# Designing a minibinder against NimA

A tyrosine on a surface loop marks this site on NimA, a Nocardiaceae nitroimidazole reductase of the pyridoxamine 5'-phosphate oxidase superfamily. The starting design, a 68-residue minibinder, lays its second helix across this ring and the surface on either side.

Target sequence: MSEPVTHPGGEPLSEDRCWEHLATSNLGRLIVVVEGRPEVFPVNYAVGDRTVVFRTGEGDKLAELTVYPNIAFEVDHVDETLAWSVVLHGRARTLTHYDEIQRAEELDLHAWAPGEKYNFVVIEPADLTGRRFTRTPA

Starting binder sequence: GVEDMTPREQAEYVVKLAEEYIERHKDLGKNNPKVRYARTLYYNAKLYLEYGVGVEDYFPQFIKFLEQ

Predicted complex (target, then binder):
Amino acid sequence: MSEPVTHPGGEPLSEDRCWEHLATSNLGRLIVVVEGRPEVFPVNYAVGDRTVVFRTGEGDKLAELTVYPNIAFEVDHVDETLAWSVVLHGRARTLTHYDEIQRAEELDLHAWAPGEKYNFVVIEPADLTGRRFTRTPA
Amino acid sequence: GVEDMTPREQAEYVVKLAEEYIERHKDLGKNNPKVRYARTLYYNAKLYLEYGVGVEDYFPQFIKFLEQ
């Protein structure tokens, strides 16, 4: 006789474990609410000091984040042994000071086409929630 | 002075100074940290000029850096 080993909705992750999981990935989904409509953008990100950082180019996306800085950010992972997800709510801020930007330049933000993206946005978190499932072998 | 300019006037000045800064330092290469920073400042000022939004409170600091 076997019992289920999983919890409904997965096991909740502490804030520390959320940050640990975020640090293992580099692709997330940014959700910006523009006049009531959610817009979703995949971004390559890095974890800073308990922050999420990504590069962006100039133009519409950066302008939207400046006007609508309250955002959600989501990362998930699935493989044969586990699945996890983290949702972060926070505020986007464009980096302006030389020292902040140099620190961000040192992060491993190797976008697929890194090109001429000169702006950095940091997401300053208000809250994080996360779940983790241990997958049962078939 | 800079403090007497409107944010739009400051943004225009940031663009001009950034172009001059980049030209003045082009022998350092496009990946030099200060040259890259000047491009960041340029594009933030351009964002303000195009969309009327951005980091205009920091334009005086941008100008101070670019005048070096």

All structures and outcomes here come from computation, and no affinity has been measured. In each round, a script mutates the template, meaning the best design so far, and the variant is compared with it.

The tyrosine is the target's Y118, met at first by binder residues R36, R39, T40 and Y43. To one side, the binder's Y37 and third helix cover the target's T96 to Y98. To the other, binder L47, Y51 and V53 follow the target from G59 to V67.

## 1. K30S and R36N

What K30S and R36N produce is far weaker predicted binding. The binder's K30, in a loop, has no lasting contact with the target, whereas R36 in helix 2 forms a salt bridge with the target's E105 and rests against Y118, despite lying near the like-charged R55. Asparagine is short and neutral, so losing the bridge is a plausible cause. However, two residues change, and the variant cannot be placed reliably on the target.

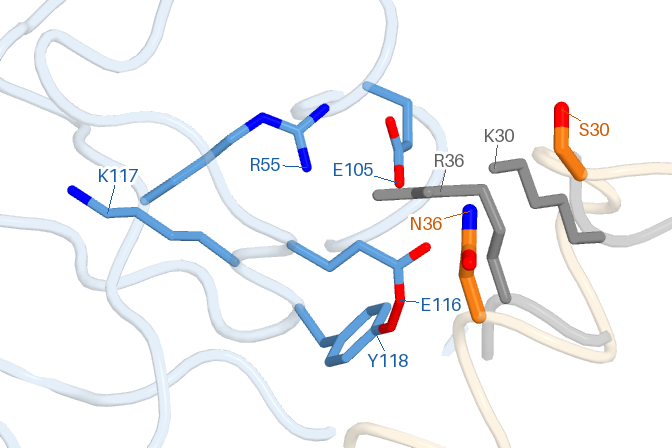
Binder mutations R36N and K30S near the target's R55, E105 and Y118, with old side chains in gray, new ones in orange and target residues in blue. Each close-up shows one of several predicted models, with close polar atoms joined by dashes; the description keeps to bonds found in a majority of the models.

## 2. P33Q and F62W

P33Q with F62W vs. the template: predicted to be weaker. Glutamine at binder position 33, early in helix 2, only grazes the target's Y98 and Q102, as proline does. Tryptophan in helix 3 lies against the target's T96, as phenylalanine does. Further away, binder R39 gains a salt bridge to the target's E58, while L47 and Y51 leave its G59. The helix may be settling differently, though neither mutation can be singled out.

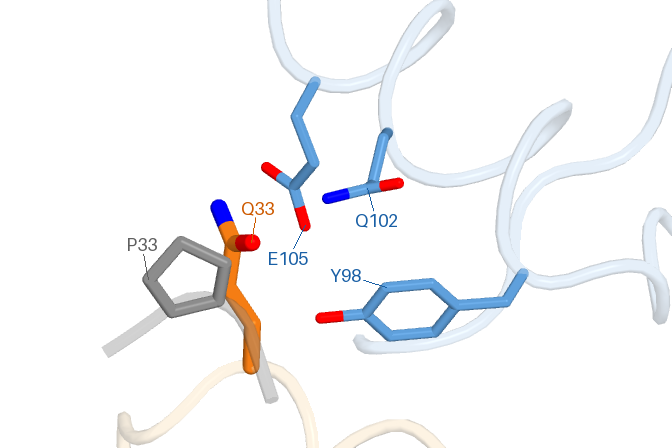
P33Q beside the target's Y98, Q102 and E105.

## 3. P33Y and F62T

With P33Y and F62T, the binder is expected to bind far less tightly. The new tyrosine leans on the target's Y98, but binder K34 loses its contact with that ring. Threonine at 62 scarcely reaches the target's T96, which phenylalanine covers. The pair appears to give up useful packing in exchange for its new ring contact.

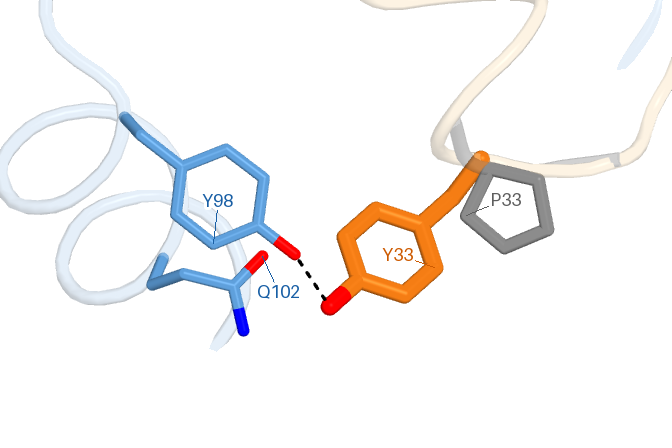
P33Y near the target's Y98 and Q102, with the old binder overlaid on the new pose.

## 4. Y43H

Y43H, when placed in the template, shifts predicted binding favorably. Tyrosine at this helix 2 position touches the target's E58 and Y118, while histidine keeps only Y118. The contacts do not explain the gain, although a smaller polar ring may fit more easily between an acid and an aromatic side chain. Y43H joins the template.

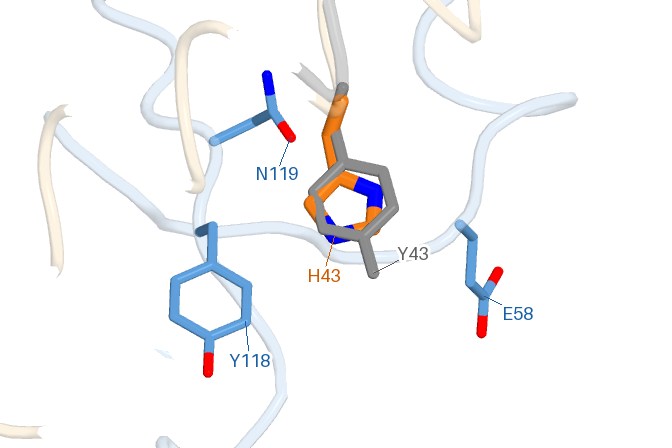
Y43H with the target's E58, Y118 and N119.

## 5. R39K

The R39K variant is predicted to bind the target about as well as the template. Both side chains lie against the target's Y118 from helix 2, suggesting that a long, positively charged chain serves with either head group. The template keeps R39.

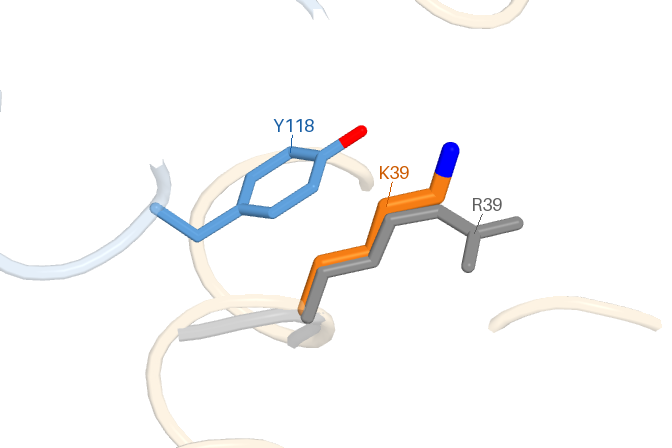
R39K next to the target's Y118.

## 6. L47Y and V55M

What L47Y and V55M produce is much weaker modelled binding. The binder's L47, in helix 2, nestles against the target's G59, L62 and A63. Tyrosine instead meets E58 and G59, and the neighboring binder Y51 loses its hydrogen bond to the target's D60. In the loop after the helix, methionine at 55 touches the target's T94 and T96, just as valine does. Both replacements are larger, so crowding at either position could be responsible.

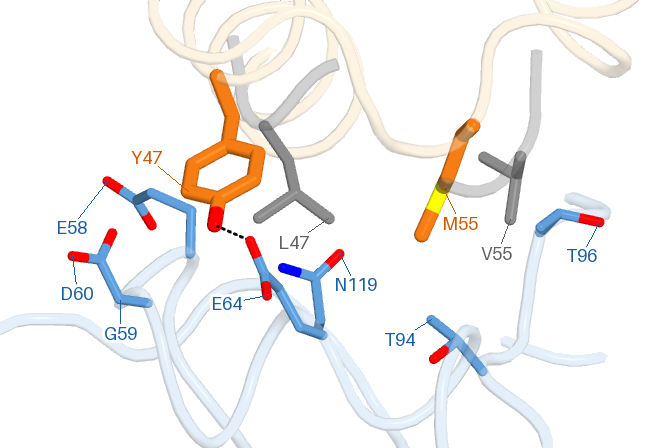
L47Y and V55M with the target's E58, G59, D60, T94 and T96.

## 7. R36M and F62Y

R36M with F62Y vs. the template: far weaker in the prediction. Methionine retains much of arginine's length but has no charge to pair with the target's E105, and tyrosine adds a hydroxyl to the ring covering the target's T96. No dependable complex emerges. As in round 1, this points to a need for positive charge at binder position 36, but the second mutation leaves that uncertain.

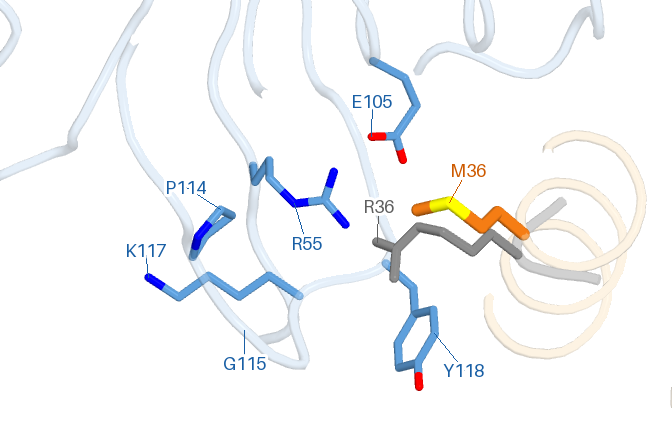
R36M near the target's R55, E105 and Y118.

## 8. Q61M

With Q61M, the binder is expected to bind more tightly. Glutamine at this helix 3 position hydrogen-bonds to the target's H97, whereas methionine lies across both T96 and H97. A flexible nonpolar chain may gain more by covering these side chains than glutamine gains from a bond that water could also supply. Q61M is carried forward alongside Y43H.

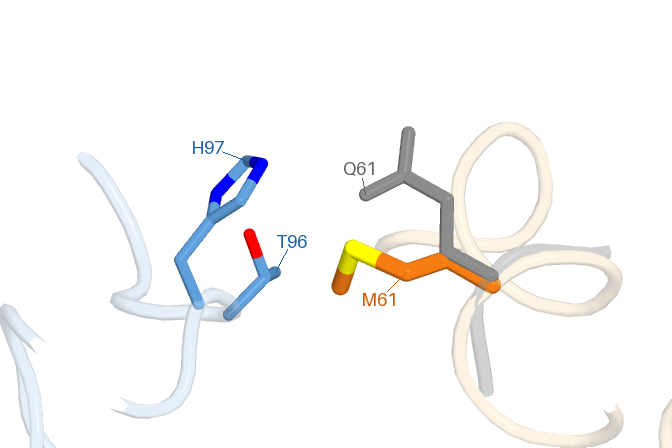
Q61M beside the target's T96 and H97.

## 9. K46M

K46M, when placed in the template, leaves predicted binding about where it was. Neither lysine nor methionine at this helix 2 position stays in contact with the target, which probably explains the indifference. The template is unchanged.

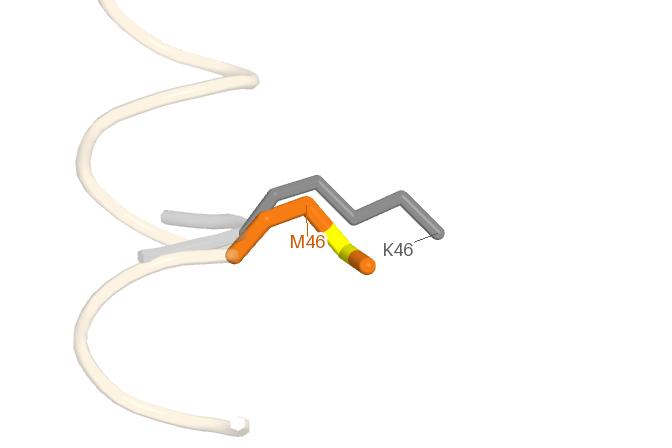
K46M, with no target residue close enough to be drawn.

## 10. V55Y

The V55Y variant is predicted to bind the target far worse. Tyrosine meets the same target residues as valine, T94 and T96, while the distant binder R36 stops packing against the target's E105. The local contacts give no clear reason for so large a drop. Together with round 6, it suggests that this loop position has little room for a larger side chain.

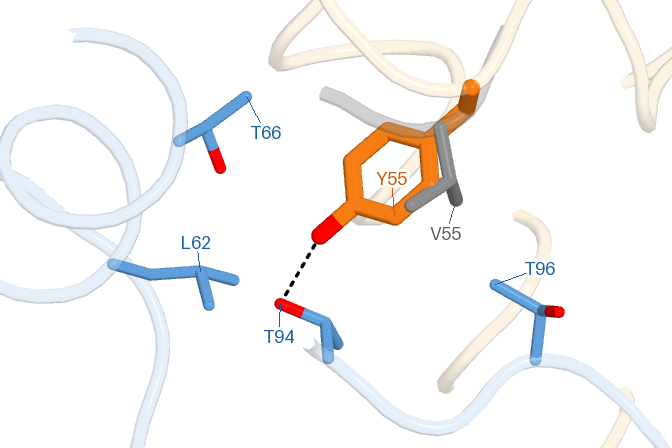
V55Y among the target's L62, T66, T94 and T96.

## 11. K34R and L47A

What K34R and L47A produce is essentially unaltered predicted binding. Arginine in helix 2 rests on the target's Y98 as lysine does. Alanine at 47 keeps the target's G59 but no longer reaches L62 or A63, and binder T40 gains a backbone hydrogen bond to the target's N119. Leucine's packing may be dispensable, or gains may offset its loss. Neither mutation is kept.

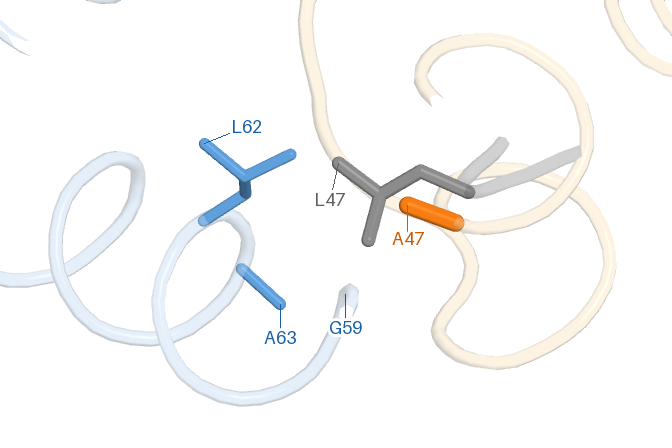
L47A facing the target's G59, L62 and A63.

## 12. R39K

R39K vs. the template, which now includes M61: equivalent in the prediction. Lysine again takes over arginine's contact with the target's Y118, agreeing with round 5. R39 stays.

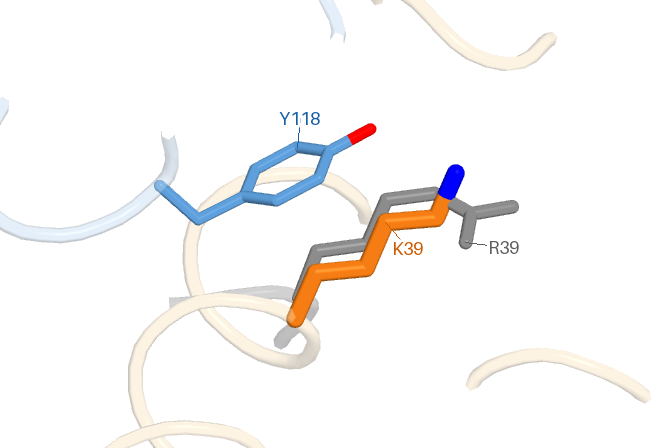
R39K alongside the target's Y118.

## 13. R36K and V53W

With R36K and V53W, the binder is expected to bind less tightly. Lysine preserves the salt bridge to the target's E105 but lacks arginine's packing against it. In the binder's loop, valine fits against the target's A63, T66 and V67, while tryptophan misses V67. Binder L47 also loses the target's G59 and L62, so the bulky ring may be propping this end away, although the lysine could contribute to the drop.

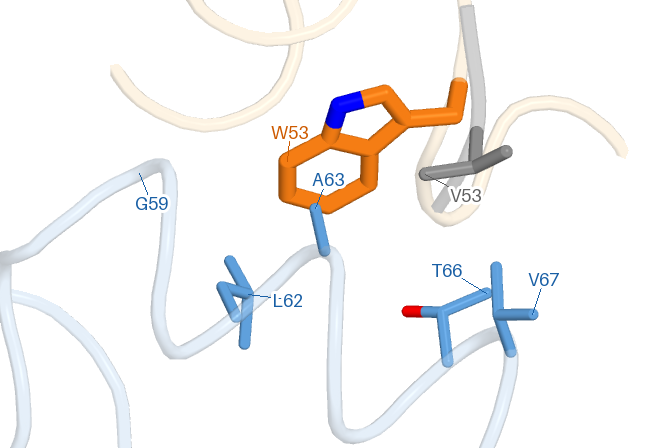
V53W near the target's L62, A63, T66 and V67.

## 14. K46M and L47Q

K46M and L47Q, when placed in the template, shift predicted binding favorably. Glutamine at 47 keeps leucine's contact with the target's L62, gives up A63, reaches E58 and hydrogen-bonds to the backbone of G59. Glycine leaves its backbone accessible, which suits an amide partner. Binder M46 now touches the target's E58, and H43 hydrogen-bonds to it. In exchange, binder Y51 loses the target's D60 and A63, T40 stops packing against Y118, and E50 comes near the like-charged E58.

Because K46M alone makes little difference in round 9, L47Q appears to be needed for the gain, perhaps with methionine's help. Both enter the template.

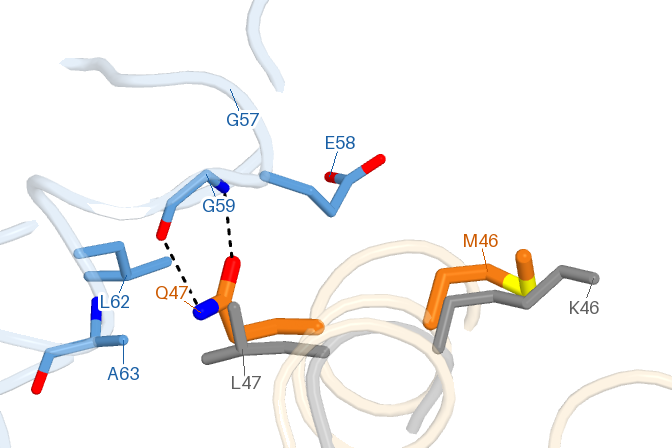
L47Q and K46M beside the target's E58, G59, L62 and A63.

## 15. H43Y

The H43Y variant, which restores the starting residue, is predicted to bind the target far worse. Tyrosine keeps the target's Y118 but loses histidine's hydrogen bond and packing with E58. Binder M46 and Q47 also leave E58, and Q47's bond to the G59 backbone disappears. The smaller ring seems to let these neighbors engage the target's loop together, so H43 stays.

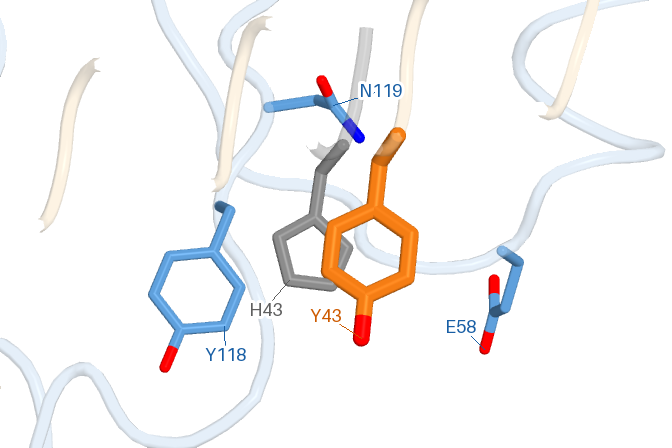
H43Y with the target's E58, Y118 and N119.

## 16. F62W

What F62W produces is far weaker predicted binding. Tryptophan still covers the target's T96 and even adds a hydrogen bond to its backbone. However, binder M61 loses T96, and M46 loses the target's E58. The larger ring may disturb the seating of helix 3, and the result suggests it contributes to the drop in round 2.

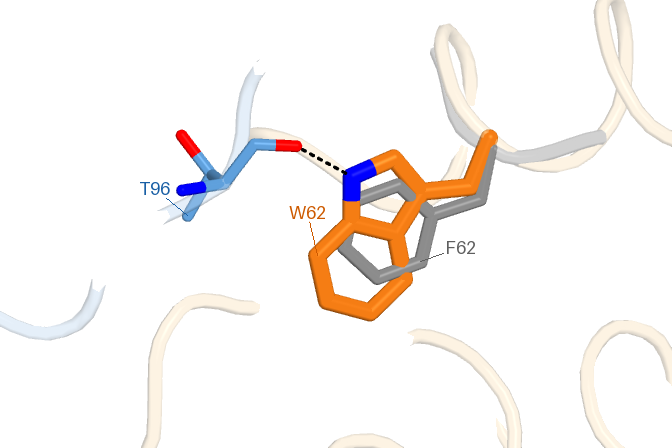
F62W against the target's T96.

## 17. Y51I

Y51I vs. the template: much weaker in the prediction. At the end of helix 2, tyrosine lies against the target's E58 and G59, while isoleucine touches A63 instead. A flat ring probably covers this loop in a way that a shorter, branched chain cannot.

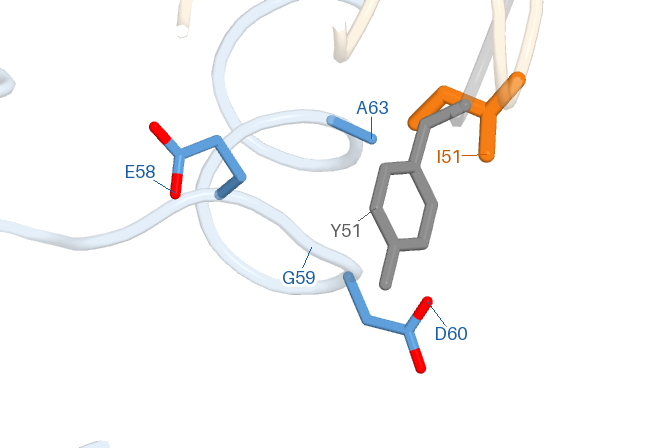
Y51I near the target's E58, G59, D60 and A63.

## 18. P33S

With P33S, the binder is expected to bind far less tightly. Proline makes a backbone hydrogen bond with the target's Q102, whereas serine touches Y98 and Q102 and hydrogen-bonds to Y98. Further along the helix, binder T40 and H43 lose their hydrogen bonds to the target's Y118 and E58. Proline's rigidity may help position the whole helix, which would fit the poorer predictions for every variant that replaces it.

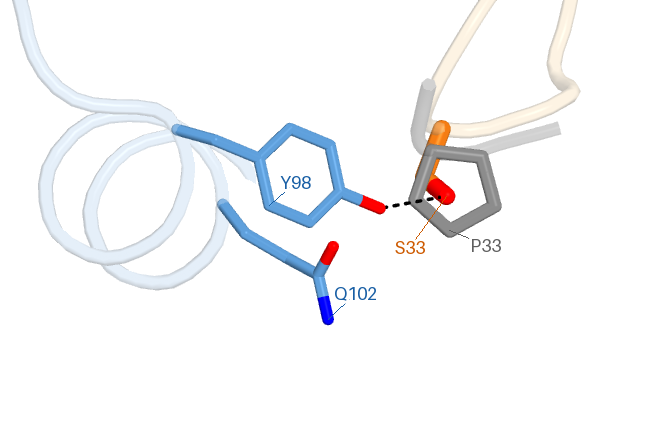
P33S beside the target's Y98 and Q102.

## The final design

The best design overall comes from round 14 and carries Y43H, K46M, L47Q and Q61M. It is predicted to bind far better than the starting design, and its interface is modelled with confidence.

Final binder sequence: GVEDMTPREQAEYVVKLAEEYIERHKDLGKNNPKVRYARTLYHNAMQYLEYGVGVEDYFPMFIKFLEQ

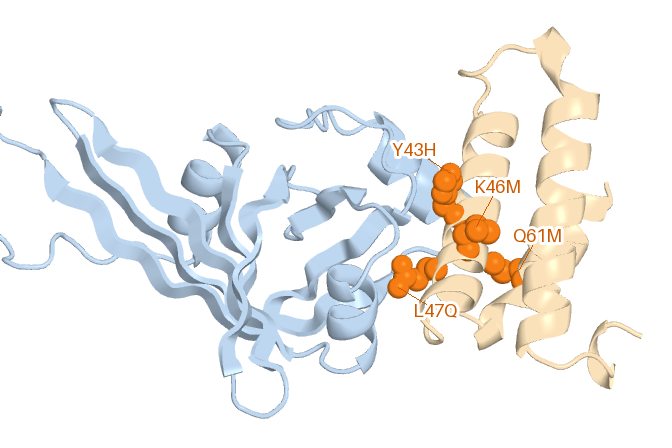
The whole final complex, with the target in pale blue, the binder in pale orange and side chains that differ from the start as orange spheres.

## What this target wants

At the target's E58 and G59 loop, the predictions favor a cooperating group of binder residues: a compact polar ring at 43, an amide at 47 that reaches the backbone, and a flat aromatic at 51. Methionine at 46 joins this group but offers no clear gain alone.

Along the target's T94 to Y98, they favor closely fitted, largely nonpolar side chains: valine at binder position 55, methionine at 61 and phenylalanine at 62. Binder Y37, Y58 and T40 are never mutated, so the case for them rests on their contacts, including hydrogen bonds from Y37 and T40 to the target's backbone.

The target's E105 appears to call for a positive partner at binder position 36, and V53 suits the target's A63, T66 and V67, although both are tested only in paired mutations. Binder position 39 accepts arginine or lysine against the target's Y118.

The predictions argue against replacing the binder's P33, removing the charge at 36, restoring tyrosine at 43 or adding bulk at 53, 55 or 62. An extra local hydrogen bond is not enough to recommend a mutation when established contacts elsewhere are lost with it.